The target was the PI3K-ABD domain of phosphatidylinositol 3-kinase 1 from Dictyostelium discoideum.

Target sequence: IKTSFNILFLMPNQSKKILQVKGSDTIENLKERIISDYLFNNNSNNNNNNCKYGADSYLILDFNDNPMERSLVLNKSDYILDKRAQGLIPKLKVIEKS

Starting nanobody, numbered sequentially along the chain: EVQLVESGGRLVRTGGSLRLSCAASGSTISDLILGWFRQAPGKEREVVALILRGGGSPWHADFVKGRFTISRDNAKNTVYLQMNSLKPEDTAVYYCAAADLRYNRAYWGQGTQVTVSS

Folding the sequences together gives this model.
Amino acid sequence: IKTSFNILFLMPNQSKKILQVKGSDTIENLKERIISDYLFNNNSNNNNNNCKYGADSYLILDFNDNPMERSLVLNKSDYILDKRAQGLIPKLKVIEKS
Amino acid sequence: EVQLVESGGRLVRTGGSLRLSCAASGSTISDLILGWFRQAPGKEREVVALILRGGGSPWHADFVKGRFTISRDNAKNTVYLQMNSLKPEDTAVYYCAAADLRYNRAYWGQGTQVTVSS
Repeated sequence: IKTSFNILFLMPNQSKKILQVKGSDTIENLKERIISDYLFNNNSNNNNNNCKYGADSYLILDFNDNPMERSLVLNKSDYILDKRAQGLIPKLKVIEKS
Repeated sequence: EVQLVESGGRLVRTGGSLRLSCAASGSTISDLILGWFRQAPGKEREVVALILRGGGSPWHADFVKGRFTISRDNAKNTVYLQMNSLKPEDTAVYYCAAADLRYNRAYWGQGTQVTVSS
């Protein structure tokens, strides 16, 4: 099994992004990559300046809406492993904390 | 507010090496996600490399993997891009960028020109 694979992210603005990741990445690594990409893109939520504070204004959810722990390594996620075993691209959601 | 100033871009021959520097002020780089982007004439700006907060593994785009290395020096508040085995298609303006997730802000340098001749 390849050590790298794709994850599809549903962003707060409803756009979809695909990142190539490694099984050794943590959820926090993915969060930082996907949120920084969101911020570097001028058509993201740049007009929405209501930051809730701190680096943790965003959550990563699986598609069953379960929060994914920041320290969780992808190769140890039952959700990620199950989707990959089925030949599916794992899907995650990025949401802003309210 | 964060300010970023790139330096080190110049003309270099194919196969050569070059190190770009980006000095940051207004925040410590350990609080920021840092990156290098490039934009060639007529093309969209593209991410070259990222380095995450807290010293996570750097990420490099496939088109530069094995040739470019992003690194940082927290004591000097500076991020670097070591560029080896340069090709003419690496010719672009290179931009330093930072993301501050605490304030949902991104910051950009003004860019430094890298030109790779045959």

All structures and effects on binding were computed rather than measured, and may be mistaken.

The first round made the swaps I33H/A99E, which appeared to compromise predicted binding severely. In the starting binder, Ile33 of CDR1 lay against target Glu32 and Ser36, and Ala99 of CDR3 against target Ser36 and Phe40. The variant could not be placed reliably. Burying a charge beside target Phe40 was a plausible cause, although the two swaps were not separated. The starting design remained the template.

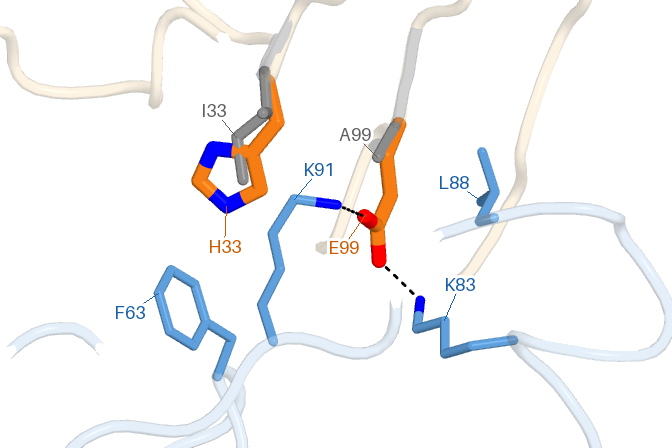
I33H/A99E near target Phe63, Lys83, Leu88 and Lys91, with the old binder laid onto the new pose, old side chains in gray, new ones in orange and target residues in blue. Here and below, any dashes link polar atoms that lie close in one sampled model; a bond that most other predictions lack is treated as absent in the text.

When Y103V/N104L was modeled, the complex was stabilized. In CDR3, position 103 only grazed the target as either residue. Binder Asn104 had rested on target Cys51 and Tyr58, whereas Leu104 fitted among target Leu39, Cys51, Gly54 and Ala55. Binder Leu101 also gained a backbone-to-backbone hydrogen bond with target Ala55. Leucine probably suited this largely nonpolar patch better than an amide did. Both swaps entered the template.

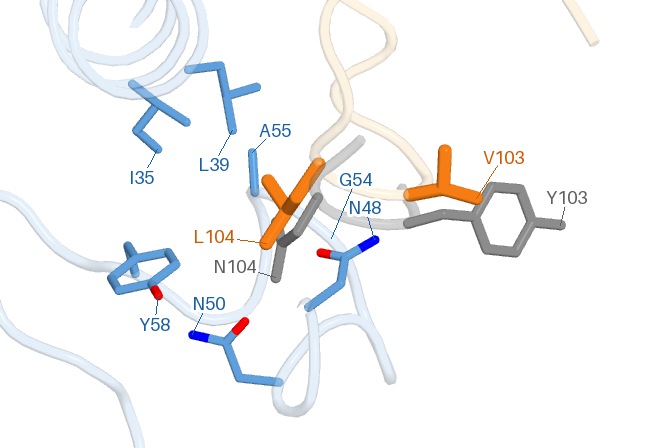
Y103V/N104L with target Ile35, Leu39, Asn48, Asn50, Gly54, Ala55 and Tyr58.

With L52D/W59Q in CDR2, predicted engagement fell below that of the template. Binder Leu52 had packed against target Asn29 and Arg33, and Trp59 against the same arginine. Asp52 held no lasting contact and Gln59 hardly reached Arg33, suggesting that this surface favored bulky packing over polar partners. The pair was dropped.

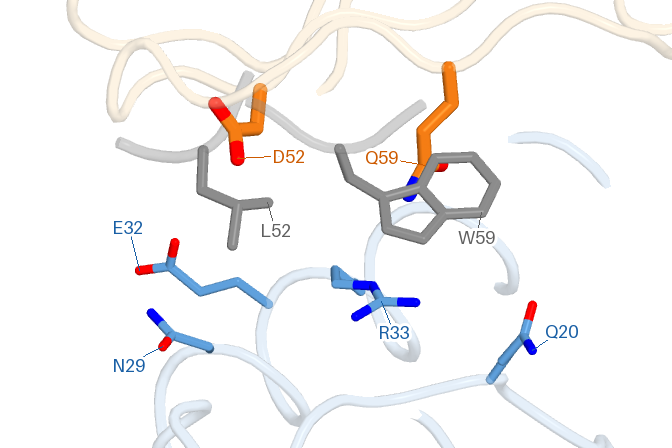
L52D/W59Q with target Gln20, Asn29, Glu32 and Arg33.

In the calculations, L52E/R102S appeared to weaken binding and was not kept. Binder Glu52 still lay against target Arg33, but its charge came close to target Asp25, a likely source of repulsion. Binder Arg53 also lost its backbone hydrogen bond to target Glu32. Position 102 in CDR3 was peripheral before and after.

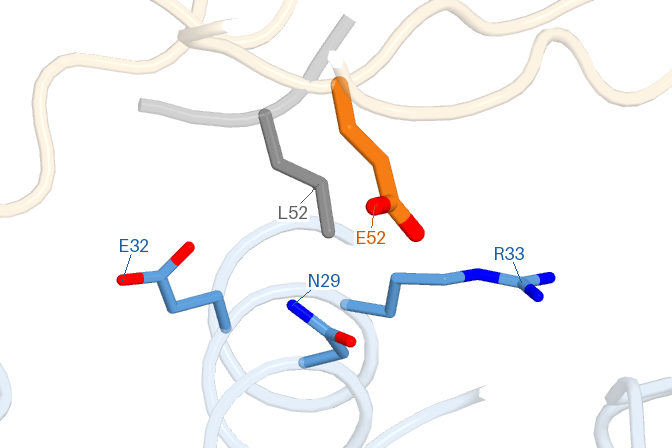
L52E with target Asn29, Glu32 and Arg33.

Modeling W59Y/L101S gave a strongly destabilized complex, and the template stood. Binder Tyr59 preserved the packing on target Arg33 and hydrogen-bonded to target Gln20. Binder Leu101 had been seated among target Glu32, Ile35, Ser36 and Ala55, but Ser101 merely brushed target Leu39 and Gly54 and lacked the backbone bond to Ala55. Removing this hydrophobic anchor seemed the likelier cause.

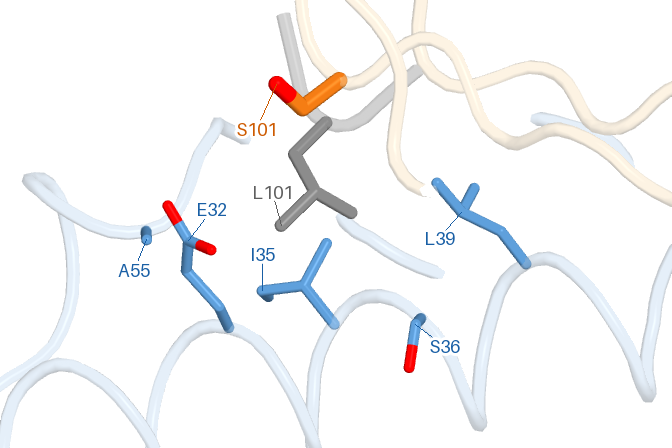
L101S with target Glu32, Ile35, Ser36, Leu39 and Ala55.

For L104I/A106S, predicted engagement was greatly reduced, and neither swap was retained. Binder Ile104 stayed on target Leu39, Cys51 and Gly54 but exchanged Ala55 for Tyr53. Further along CDR3, Ser106 kept target Phe40 and bonded to Ser44, while giving up alanine's packing on Leu39 and Asn43. Binder Leu101 lost its backbone bond to target Ala55, so altered branching or added polarity may have unseated the loop.

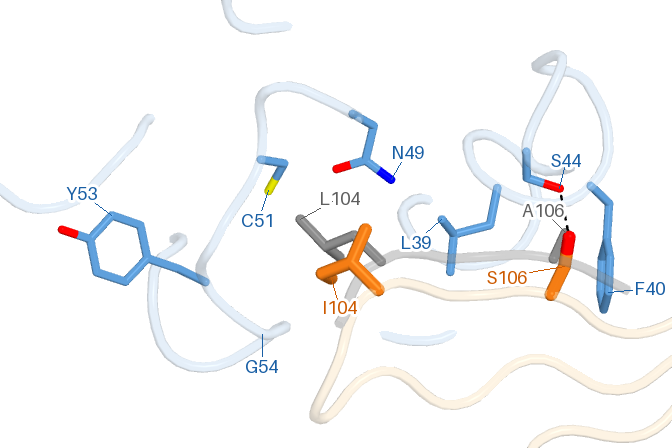
L104I/A106S with target Leu39, Phe40, Ser44, Asn49, Cys51, Tyr53 and Gly54.

The next round, T28P/P58T, appeared to boost predicted binding. Position 28 in CDR1 had no persistent contact in either form. In CDR2, Pro58 had only skimmed target Lys22, whereas Thr58 formed a backbone hydrogen bond with it, although binder Leu104 lost one to target Asn46. Replacing proline may have let the CDR2 backbone adjust, but an effect of Pro28 on loop shape was also possible. Both swaps were carried forward.

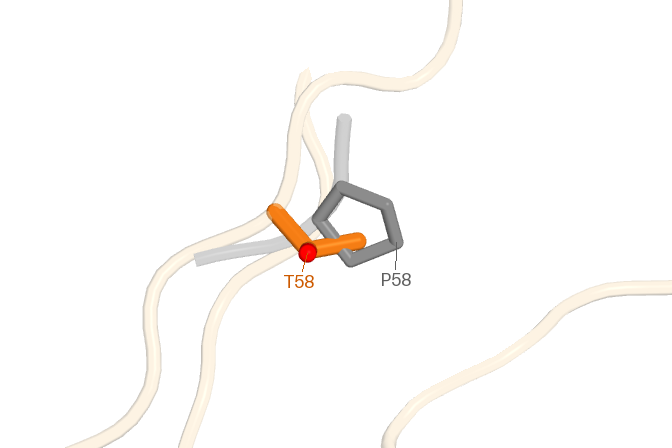
P58T, with no target residue near enough to be drawn.

When R105Q was modeled, the stability of the complex was essentially unaffected. Arg105 in CDR3 had made marginal contact with target Leu39. Gln105 hydrogen-bonded to target Asn48, and its neighbors gained backbone bonds to target Asn46 and Asn43. Such bonds to an asparagine-rich stretch perhaps did little more than replace bonds to water. The template kept Arg105.

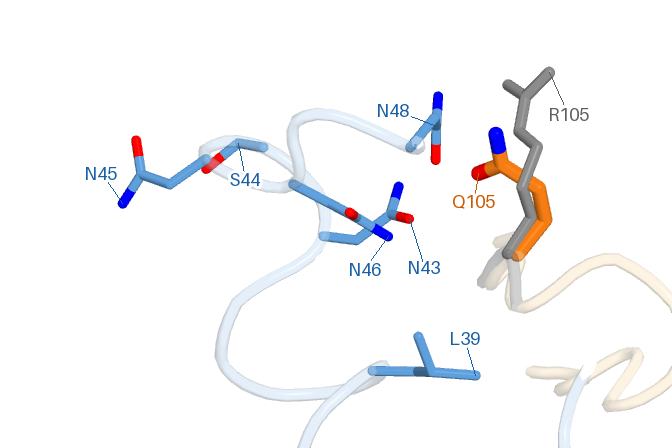
R105Q with target Leu39, Asn43, Ser44, Asn45, Asn46 and Asn48.

The computed effect of R53S/L104R was a large reduction in engagement. In CDR2, Ser53 still hydrogen-bonded to target Glu32 but lacked arginine's salt bridges to Glu28 and Glu32. Binder Arg104 left target Leu39 and Ala55 and bonded to the backbone of target Lys52 and Tyr53, while binder Leu101 lost its backbone bond. Either swap could have contributed, and both were discarded.

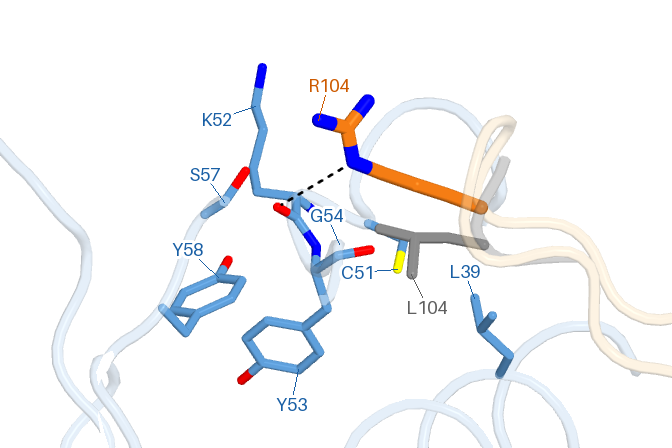
L104R with target Leu39, Cys51, Lys52, Tyr53, Gly54, Ser57 and Tyr58.

According to the prediction, A106I alone severely compromised binding. Binder Ala106 had fitted against target Leu39 and Phe40, and with isoleucine no dependable binding arrangement emerged. The site probably had too little room for a larger, branched side chain, even a nonpolar one. Alanine stayed in the template.

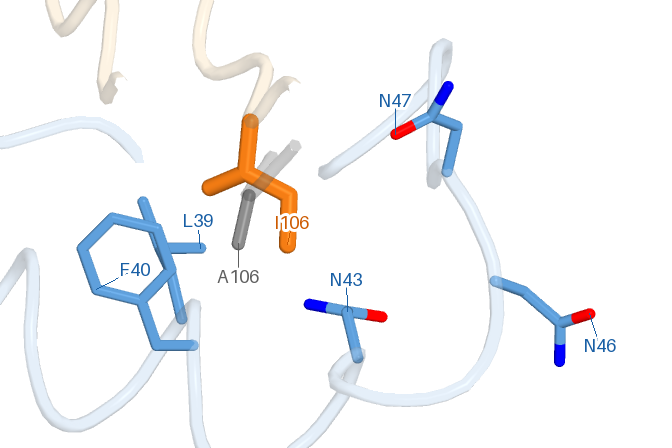
A106I with target Leu39, Phe40, Asn43, Asn46 and Asn47.

Once I33V was introduced, the modeled complex became more stable, and the swap joined the template. Binder Ile33 had touched target Glu32 and Ser36, while Val33 touched only Ser36. No new contact explained the gain, though the shorter side chain may have fitted more easily against the target helix.

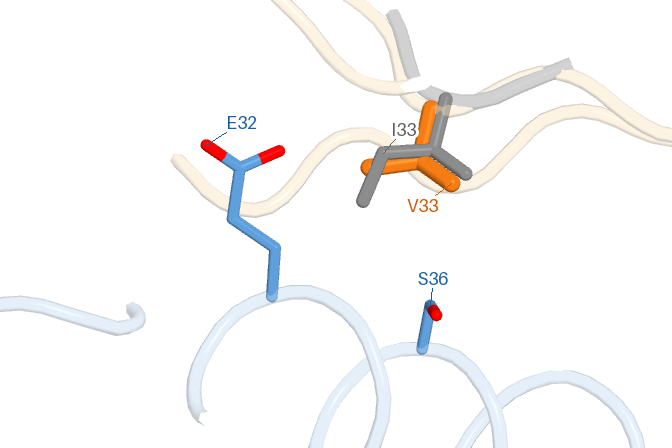
I33V with target Glu32 and Ser36.

With G54S/L104R, predicted engagement dropped far below that of the template, which was retained. Binder Gly54 had no stable contact, and Ser54 added hydrogen bonds to target Asn29 and Glu32. Binder Arg104, however, traded leucine's packing on target Leu39, Asn50, Gly54 and Ala55 for contacts with Asn48 and Cys51. Binder Leu101 again lost its backbone bond. The repeated pattern implicated arginine at 104, although it was never tested alone.

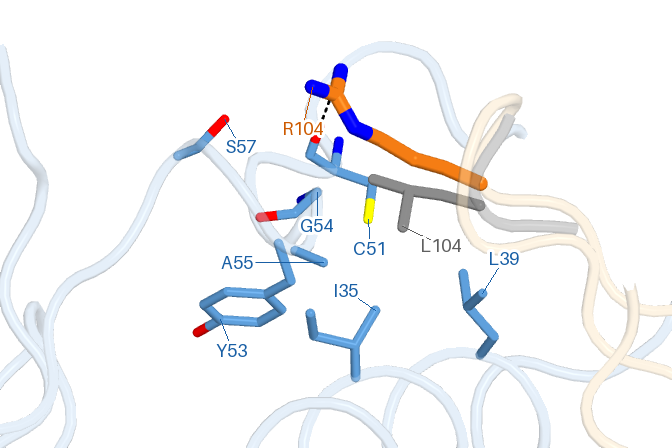
L104R with target Ile35, Leu39, Cys51, Tyr53, Gly54, Ala55 and Ser57.

In the model, R53S/V103Y appeared neutral for binding and was not adopted. Binder Ser53 again lost the salt bridges while keeping hydrogen bonds to target Glu32. The restored Tyr103 made no regular contact, where valine had grazed target Cys51. This suggested that the salt bridges were dispensable, and that position 104 had mattered more in both R53S/L104R and Y103V/N104L.

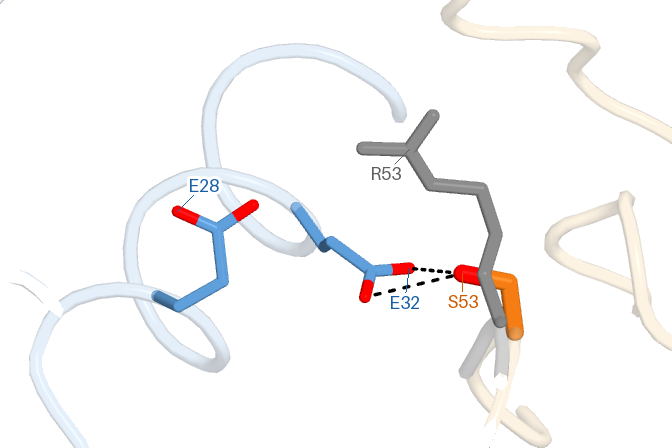
R53S with target Glu28 and Glu32.

When A97V was modeled, the complex was about as stable as before. At the base of CDR3, both alanine and valine lay against target Phe40. Binder Val33 and Leu101 lost contact with target Ser36, while binder Leu104 reached target Tyr53. A little extra bulk seemed tolerable but brought no advantage, so the template kept Ala97.

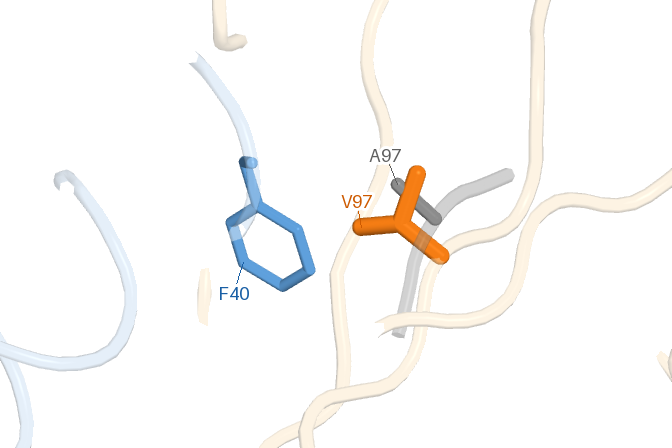
A97V with target Phe40.

Predicted engagement with R53V/W59F was comparable to that of the template, which stayed unchanged. Binder Val53 had no salt bridges but retained the packing and backbone bond to target Glu32. Binder Phe59 still covered target Arg33, without tryptophan's bond to the backbone of target Gln20. The preserved packing may have been enough at both positions.

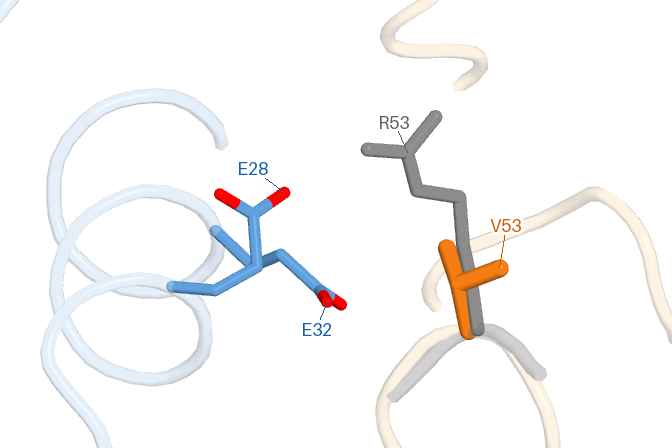
R53V with target Glu28 and Glu32.

The swaps V33S/A97W appeared to impair computed binding greatly and were set aside. Binder Val33 had rested on target Ser36, and Ala97 on target Phe40, but the variant had no trustworthy placement. Tryptophan may have overfilled a space that accepted valine, although the loss of nonpolar packing at binder position 33 could also have contributed.

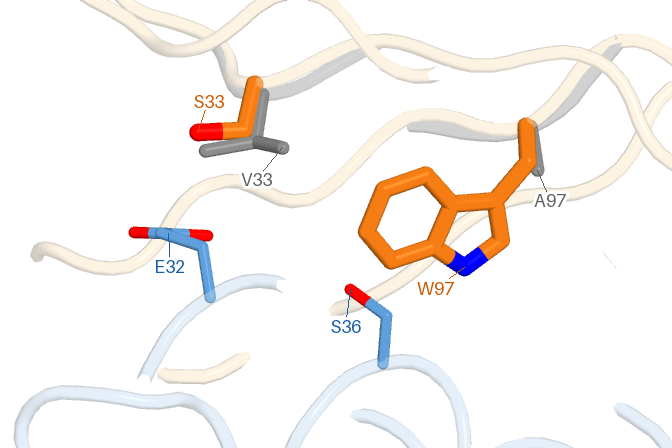
V33S/A97W with target Glu32 and Ser36, the old binder laid onto the new pose.

When L52G/G54S was modeled, the complex was markedly destabilized, and the pair was rejected. Binder Leu52 had spanned target Asn29, Glu32 and Arg33, whereas Gly52 scarcely met Glu32 and Ser54 found no lasting partner. Binder Arg53 lost its backbone bond to target Glu32, as with both acidic replacements of Leu52. The leucine therefore probably helped hold CDR2 against the helix.

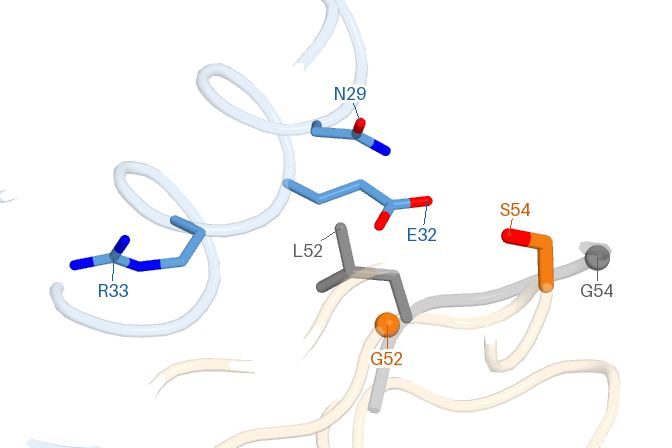
L52G/G54S with target Asn29, Glu32 and Arg33.

The best design carried T28P/I33V/P58T/Y103V/N104L. It was predicted to bind far better than the starting nanobody, with a confidently modeled interface.

Final sequence: EVQLVESGGRLVRTGGSLRLSCAASGSPISDLVLGWFRQAPGKEREVVALILRGGGSTWHADFVKGRFTISRDNAKNTVYLQMNSLKPEDTAVYYCAAADLRVLRAYWGQGTQVTVSS

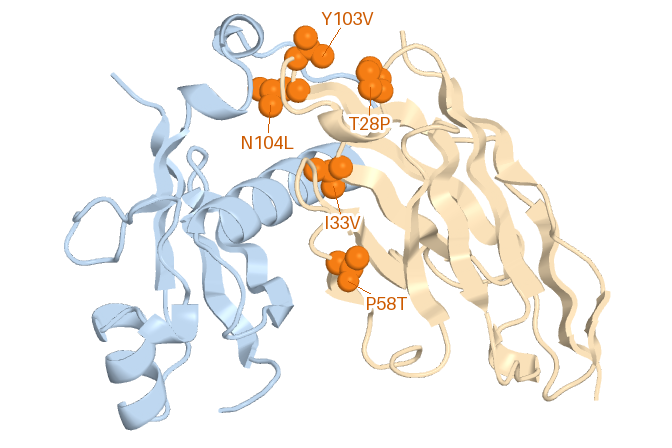
The final complex, with the target in pale blue, the binder in pale orange and the side chains of T28P/I33V/P58T/Y103V/N104L as orange spheres.

Overall, the predictions favored closely fitted nonpolar packing along the target's helical surface from Asn29 to Phe40. Leucine was preferred at three binder positions: 52 against target Asn29, Glu32 and Arg33; 101 against target Ile35 and Ser36, with a backbone bond to Ala55; and 104 against target Leu39, Gly54 and Ala55. Target Phe40 was surrounded by binder framework residues Phe37 and Trp108 and by small side chains, namely alanine at 99 and 106 and alanine or valine at 97. The favored binder also had valine at 33, an aromatic ring at 59 over target Arg33, and Thr58, introduced together with Pro28, bonded through its backbone to target Lys22.

Binder positions 53, 103 and 105 tolerated the alternatives tried, and extra salt bridges or peripheral hydrogen bonds did not reliably improve predicted binding. Mostly on the evidence of paired swaps, the predictions disfavored an acid or glycine at 52, serine at 101, arginine or isoleucine at 104, polar residues at 33, and bulky or polar replacements for the alanines facing target Phe40.